An aspartate with a leucine beside it marks this site on a carrier domain-containing protein from Streptosporangiaceae, offering a binder negative charge, an accessible backbone and a hydrophobic surface in one place. The binder is a nanobody (VHH), numbered sequentially along its chain rather than by an antibody scheme. All structures and outcomes here are computed predictions, and none has been tested by experiment.

Target sequence: MGSVTTLTDQVREIWEEVLGISPIDDNDDIFDLGGHSLTITQIIARMRKRLDIEVSLDDFFDNPTIAGIVESLGDD

Starting nanobody: DVQLVESGGGLVQPGGSLRLSCAASGRTSSLETMGWFRQAPGKEREFIGAIRLDSGRTYYALSEYGRFTISRDNSKNTLYLQMNSLRPEDTAVYYCAASLRRRIRNAGYYDYWGQGTLVTVSS

This is the structural model for those sequences.
């Protein structure tokens, strides 16, 4: 049975692919998960390529969780 | 000041199951994370999964998703790794590790290590 895939689900999938771990909670801090500038850059690139979403490194420092990133995009 | 002792390794047939134990003793109240790693001959130590001790939340390497389960017995300071559907490629020395920090994935973040327990998957 299929379900509707939300933006949060799509972002979580990208984080899980880049970080190589699952499950990731929407409120997990990326730096606690072992993230660093290179992994964050990979996430940004995949969000741009797959989701057509522009997110900067500063956005990640300000919003270091899936929930925070998705919320920051709400007016985009 | 923290001692970790793994047990439960041994020989098991492909498709079989095995449960590893890791007994923690000493100054365990400061630990924030425990995890399991493995190392096959000639390979780098590989992350299997981790648990955050304050919440009980578990995380797994994607390569092992669905086959391995981490759990703990709070009354005995014991961490478990349940391994199912074992394959010859799972043959390795399995290590328990513990950290004073919340970081989970990289072996370099772990402050304490057990001696390892050998798991051999072969007919």
């Amino acid at each position: 049975m299929g379900s509707v895939t939300t933006l949060t689900d799509q972002v979580r999938e990208i984080w899980e692919e880049v970080l190589g771990i699952s499950p990731i909670d929407d409120n997990d801090d990326i730096f606690d998960l072992g993230g660093h500038s290179l992994t964050i850059t990979q996430i940004i690139a995949r969000m741009r390529k797959r989701l057509d979403i522009e997110v900067s490194l500063d956005d990640f420092f300000d919003n270091p969780t899936i929930a925070g990133i998705v919320e920051s995009l709400g007016d985009d | 000041d923290v001692q970790l002792v793994e047990s439960g390794g041994g020989l098991v047939q492909p498709g079989g199951s095995l449960r590893l134990s890791c007994a923690a003793s000493g100054r365990t109240s400061s630990l924030e994370t425990m995890g399991w790693f493995r190392q096959a001959p000639g390979k780098e130590r590989e992350f299997i999964g981790a648990i955050r001790l304050d919440s009980g939340r578990t995380y797994y390497a994607l390569s092992e998703y669905g086959r391995f389960t981490i759990s703990r017995d709070n009354s005995k300071n014991t961490l478990y790794l349940q391994m199912n559907s074992l394959r010859p490629e799972d043959t390795a020395v399995y290590y328990c590790a513990a950290s004073l920090r919340r970081r989970i994935r990289n072996a370099g973040y772990y402050d304490y290590w057990g001696q390892g327990t050998l798991v051999t998957v072969s007919s």

In the starting model, CDR3 meets that pair, target D32 and L33, along with target L19 and I21. CDR2 faces target D25 and D28, and the framework lies along target G20 to S22. Each mutant is compared with the parent sequence, the best design at that point.

## Mutant 1

R57->Q in CDR2 is combined with I104->T and R105->W in CDR3. R57 forms a salt bridge with target D25, I104 pairs with the backbone of target D32 and touches L33, and R105 lies against target L19 and I21, hydrogen-bonding to the L19 backbone. The mutant scores far below the parent sequence and is dropped. The model cannot place it reliably on the target, so lost charge, lost hydrophobic surface and added bulk all remain possible causes.

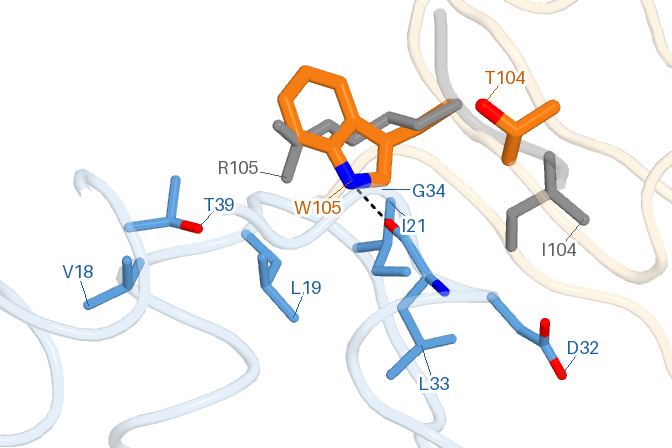
R105->W and I104->T near target L19, I21, D32 and L33, with old side chains gray, new ones orange and target residues blue. Throughout, dashed lines are the polar contacts of just the one model drawn; the text follows the consensus of the predictions, so the two can differ.

## Mutant 2

I104->L alters the CDR3 residue that contacts target D32 and L33. Predicted binding is essentially unchanged, and I104 stays. Leucine loses the L33 packing but keeps the hydrogen bond to D32, which joins two backbones and involves neither side chain.

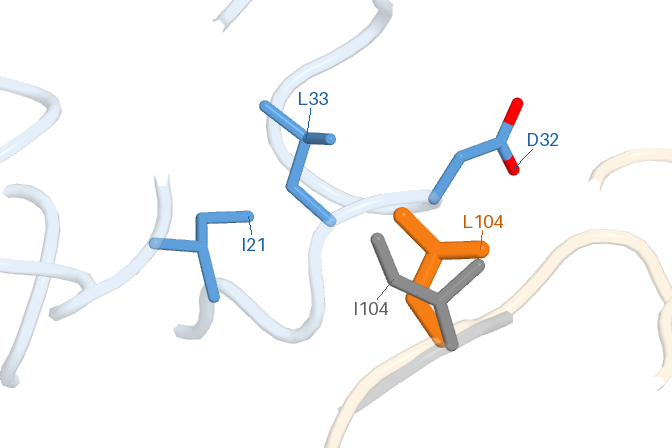
I104->L beside target I21, D32 and L33.

## Mutant 3

R105->I replaces the CDR3 arginine that rests on target L19 and I21 and bonds to the L19 backbone. This is predicted to boost binding, and I105 enters the parent sequence. Isoleucine gives up that bond, but touches target L19, I21 and L33 and forms a backbone hydrogen bond with L33. A compact nonpolar side chain probably suits this hydrophobic patch and lets the main chains approach.

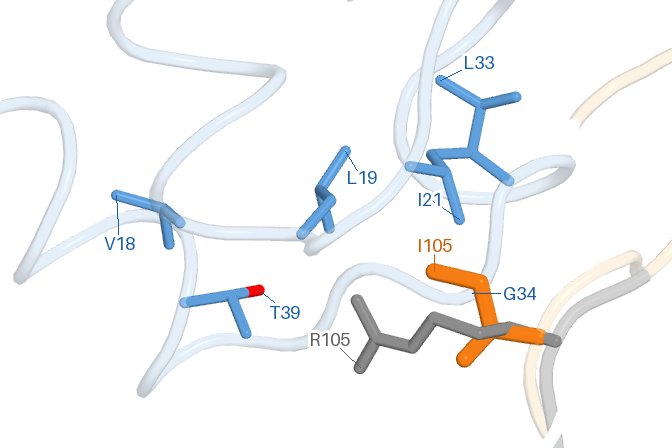
R105->I among target L19, I21, L33 and G34.

## Mutant 4

T58->D and Y59->S in CDR2 accompany R103->Y in CDR3. T58 grazes target P23, Y59 covers target D28 and L33 and hydrogen-bonds to D28, and R103 touches target D32 and bonds to the F31 backbone. By the model, the mutant is far less likely to bind, and it is discarded.

S59 now bonds to the backbone of target P23, D58 still grazes P23, and Y103 keeps only the D32 contact. Binder R102 shifts its salt bridge from target D32 to D28, while I105 loses target L19 and its bond to L33. Removing the ring at 59 or adding an acid near an acidic surface could unsettle the interface, but no replacement is isolated.

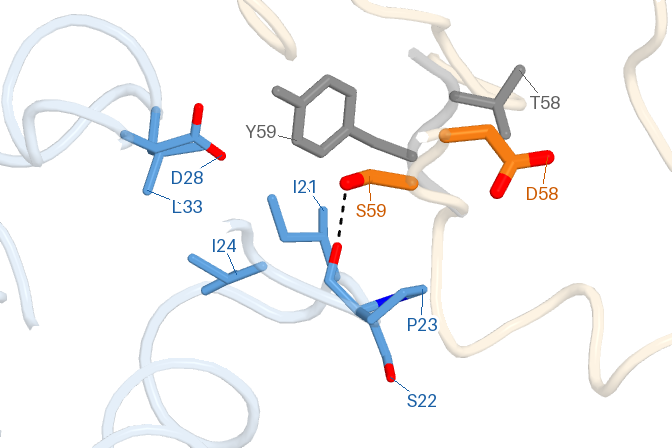
Y59->S and T58->D near target P23, D28 and L33.

## Mutant 5

The replacements are R57->N in CDR2 and R103->G and N106->L in CDR3. R57 pairs with target D25, R103 contacts target F31 and D32, and N106 has no stable partner. The mutant scores level with the parent sequence and is not adopted. N57 hydrogen-bonds to target D25, G103 only brushes D32, and binder L106 and Y109 reach target G34, with Y109 also bonding to the F31 backbone. These gains may offset the loss of binder R102's contacts with target D32 and I104's with L33.

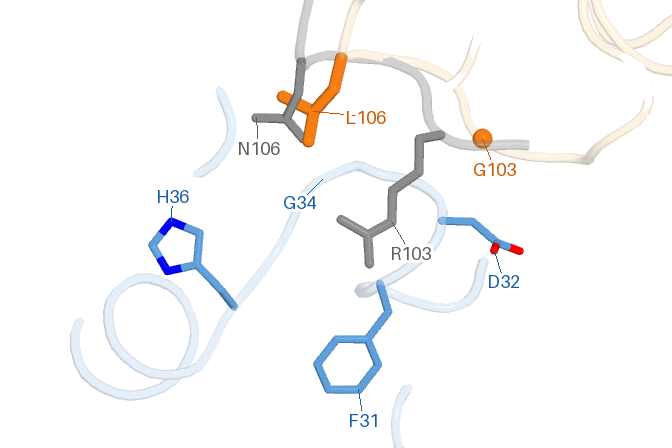
R103->G and N106->L beside target F31, D32, G34 and H36.

## Mutant 6

R52->N removes the CDR2 arginine that forms a salt bridge with target D28. The model finds binding about as likely as before, so R52 remains. N52 makes no lasting contact, and binder R102 also loses its salt bridge with target D32. The contacts do not explain why these losses cost so little.

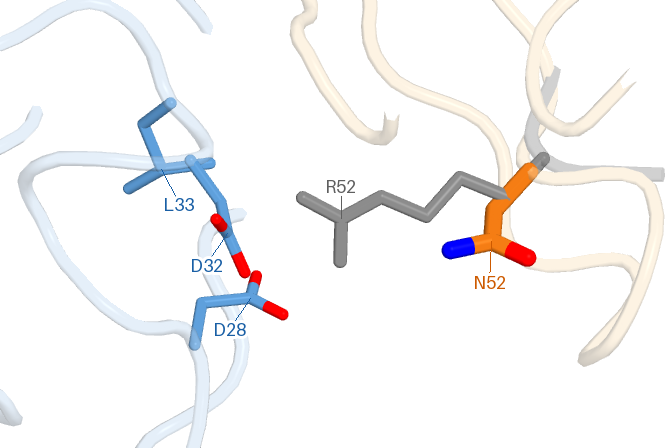
R52->N near target D28, D32 and L33.

## Mutant 7

I105->W changes the CDR3 residue seated among target L19, I21 and L33. The mutant is predicted to bind far worse, and isoleucine is retained. Tryptophan touches only I21, and the backbone bond to L33 disappears. At target D32, binder R52 gains a salt bridge while R102 loses its packing. The indole ring is probably too large for the patch, which may also have contributed in mutant 1.

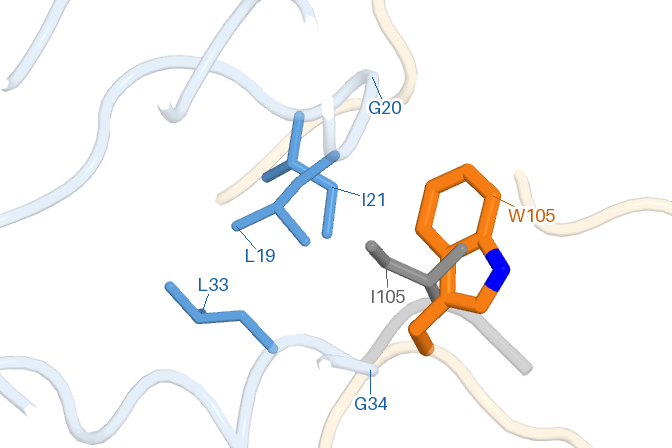
I105->W beside target L19, I21, L33 and G34.

## Mutant 8

N106->R puts a positive charge at a CDR3 position with no persistent target contact. The replacement is predicted to diminish binding and is rejected. Arginine finds no partner either, and neighboring I105 loses its backbone bond to target L33. Since leucine is tolerated here in mutant 5, arginine's length or charge may be disturbing the loop.

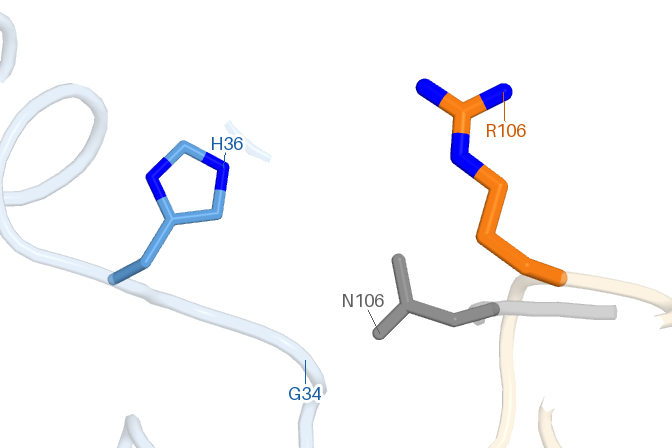
N106->R near target G34 and H36.

## Mutant 9

Y59->F removes the hydroxyl from the CDR2 tyrosine, which hydrogen-bonds to target D28 and lies against D28 and L33. The prediction hardly moves, and Y59 is kept. Phenylalanine retains only the L33 contact, while binder R52 gains a bond to the target D32 backbone and binder R57 a salt bridge with D28. The hydroxyl appears dispensable, perhaps because these arginines compensate.

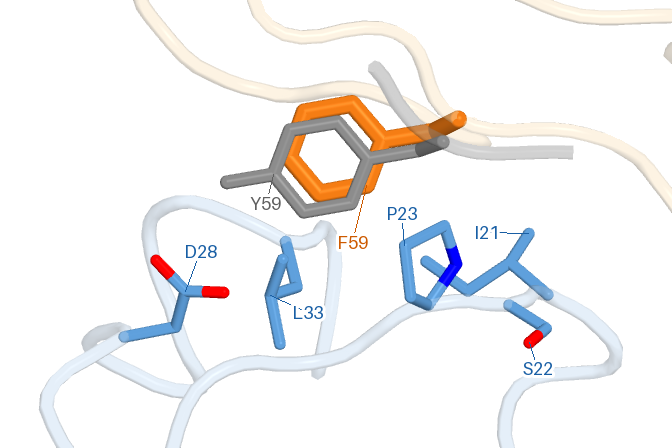
Y59->F beside target P23, D28 and L33.

## Mutant 10

R103->N shortens the CDR3 residue that touches target D32 and bonds to the F31 backbone. The mutant scores above the parent sequence and takes its place. N103 makes a backbone-to-backbone hydrogen bond with target D32, and binder I105 trades its contact with target L19 for one with G34. The loop may settle more favorably along the target's main chain with asparagine here.

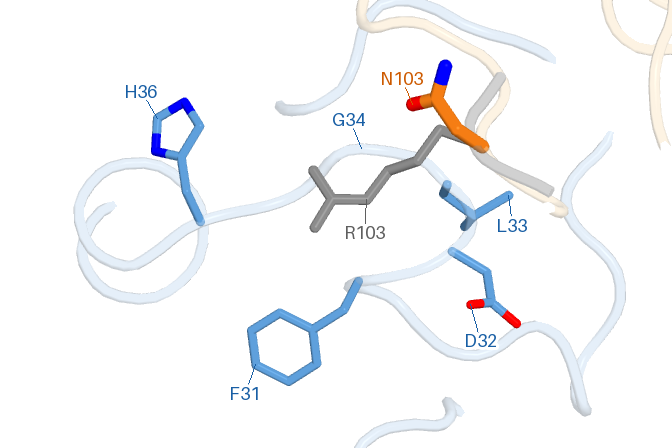
R103->N alongside target F31, D32, L33 and G34.

## Mutant 11

R101->G strips the side chain from a CDR3 residue that has no regular contact with the target. Binding is predicted to be much the same, and the parent sequence stands. Glycine makes no contact either. Binder R52 loses its salt bridge with target D28, again suggesting that this pair matters little.

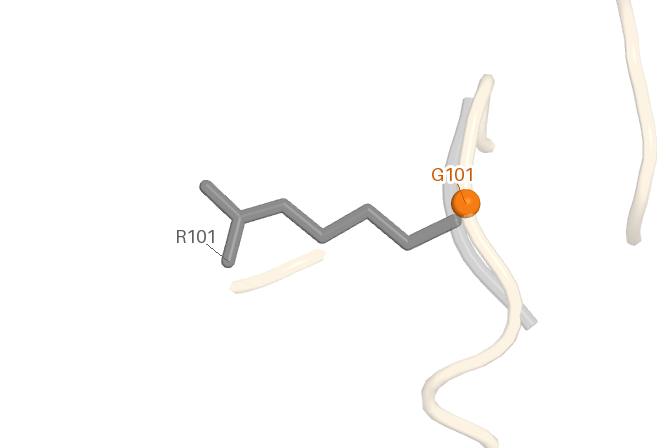
R101->G, with no target residue close enough to be drawn.

## Mutant 12

S29->F in CDR1 joins I104->L and Y109->A in CDR3. Of the old residues, only I104 consistently meets the target, at D32 and L33. The mutant scores about the same as the parent sequence and is not carried forward. L104 reproduces both contacts, while F29 and A109 form no stable ones, consistent with an interface left largely as it was.

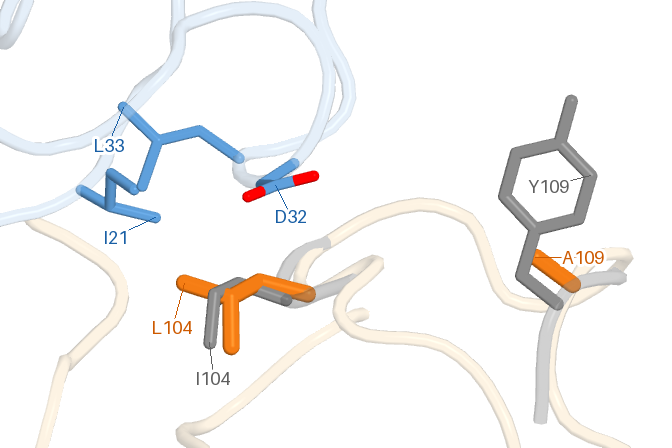
I104->L and Y109->A, with target I21, D32 and L33.

## Mutant 13

S29->F in CDR1 is combined with R101->G and I104->L in CDR3. Again, only I104 engages the target, through the D32 backbone and L33. By the model, this mutant is more likely to bind, and all three replacements enter the parent sequence.

L104 preserves both contacts, and F29 and G101 have no lasting partners. Binder R52 exchanges its salt bridge with target D28 for a bond to the D32 backbone, and binder Y59 leaves target L33. Each replacement has already appeared in a neutral mutant, so the benefit seems to depend on the combination, possibly through loop shape. Their direct contacts do not account for it.

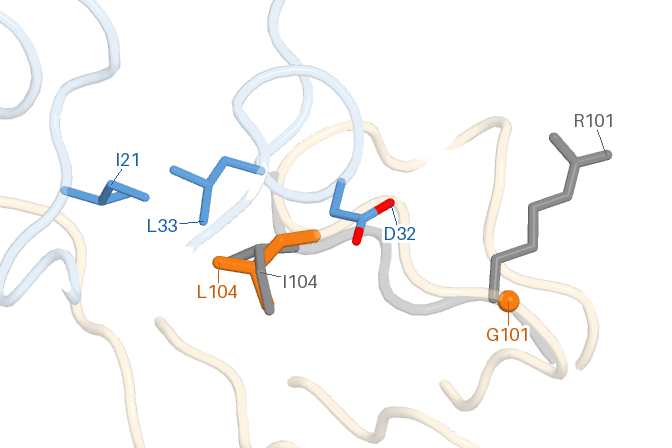
I104->L and R101->G, with target I21, D32 and L33.

## Mutant 14

R52->I in CDR2 comes with R102->H and N103->H in CDR3. All three positions border target D32: R52 bonds to its backbone, R102 forms a salt bridge with it, and N103 now only skims it and nearby F31 and G34. Predicted binding is greatly diminished, and the mutant is dropped. I52 has no stable contact, H102 touches D32 without a salt bridge, and H103 pairs with the D32 backbone. Losing two positive charges beside this aspartate is a plausible cause, although the three effects cannot be separated.

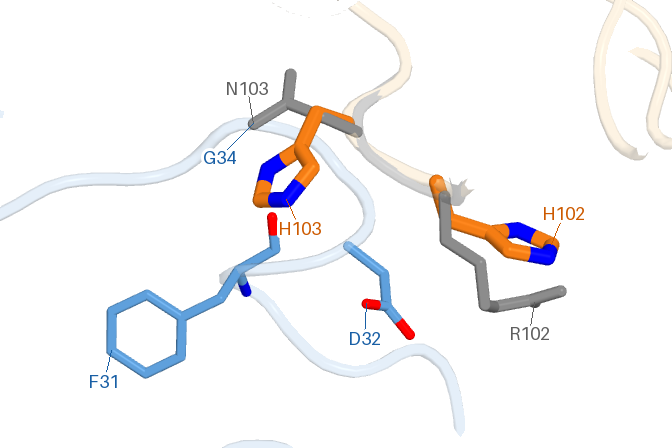
N103->H and R102->H near target F31, D32 and G34.

## Mutant 15

R52->G removes the CDR2 side chain that bonds to the backbone of target D32. The mutant scores below the parent sequence, so R52 stays. Glycine makes no lasting contact, and binder I105 loses its bond to target L33, although binder N103 gains one to the target F31 backbone. Asparagine is tolerated here in mutant 6, so either arginine matters more in its new role or glycine makes CDR2 too flexible.

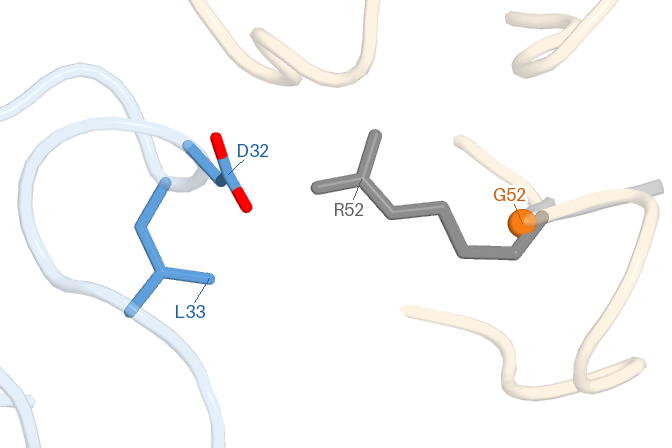
R52->G near target D32 and L33.

## Mutant 16

N103->R and L104->I restore two starting CDR3 residues, and Y109->P adds a proline to the same loop. N103 lightly touches target F31, D32 and G34, L104 contacts target D32 and L33, and Y109 has no consistent partner. The mutant is predicted to bind worse and is not kept.

R103 bonds to the target F31 backbone and touches D32, I104 keeps both contacts, and P109 gains none. Binder Y59 regains target L33, but binder R52 and N106 lose their bonds to the backbones of target D32 and G34. Reversing mutant 10 may contribute, as may the rigidity of proline.

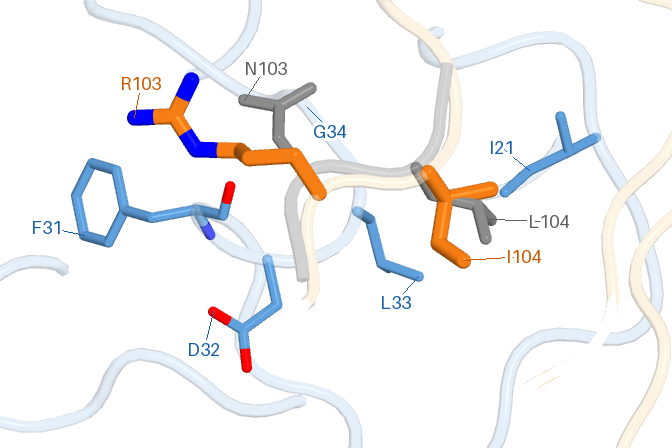
L104->I and N103->R beside target F31, D32, L33 and G34.

## The final design

The best design is mutant 13, which carries S29->F, R101->G, R103->N, I104->L and R105->I. It scores far above the starting nanobody, and its interface is predicted with confidence.

Final sequence: DVQLVESGGGLVQPGGSLRLSCAASGRTFSLETMGWFRQAPGKEREFIGAIRLDSGRTYYALSEYGRFTISRDNSKNTLYLQMNSLRPEDTAVYYCAASLGRNLINAGYYDYWGQGTLVTVSS

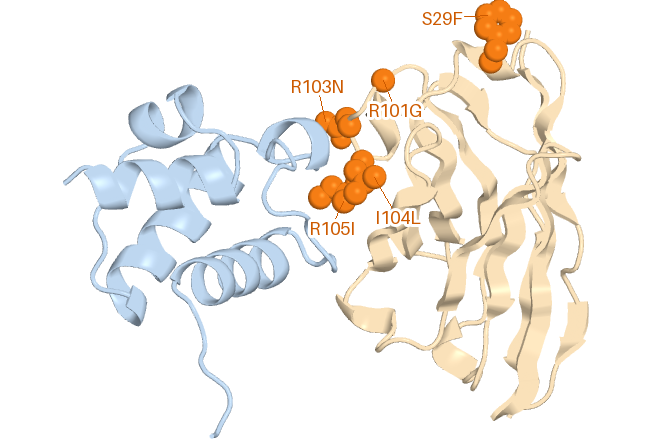
The whole final complex, with the target pale blue, the binder pale orange and side chains that differ from the start as orange spheres.

## What this target wants

The predictions favor a CDR3 that hydrogen-bonds along the backbone of target D32, L33 and G34 through binder positions 104 to 106. Position 105 does best with a compact hydrophobic side chain, isoleucine, against target I21. Position 104 accepts leucine or isoleucine, and asparagine is preferred to arginine at 103.

Around this core, the favored design directs binder R52 and R102 at target D32, R57 at target D25, and an aromatic ring at 59 toward target D28, with phenylalanine also tolerated there. Some salt bridges can be lost at little predicted cost. Framework F47, Y60 and L62 hold target G20 to S22, though no mutant tests them.

The predictions disfavor tryptophan at 105, arginine at 106 and glycine at 52, each of which costs the backbone bond between binder position 105 and target L33. With less certainty, because the replacements come in groups, they also argue against removing the ring at 59 or both arginines beside target D32.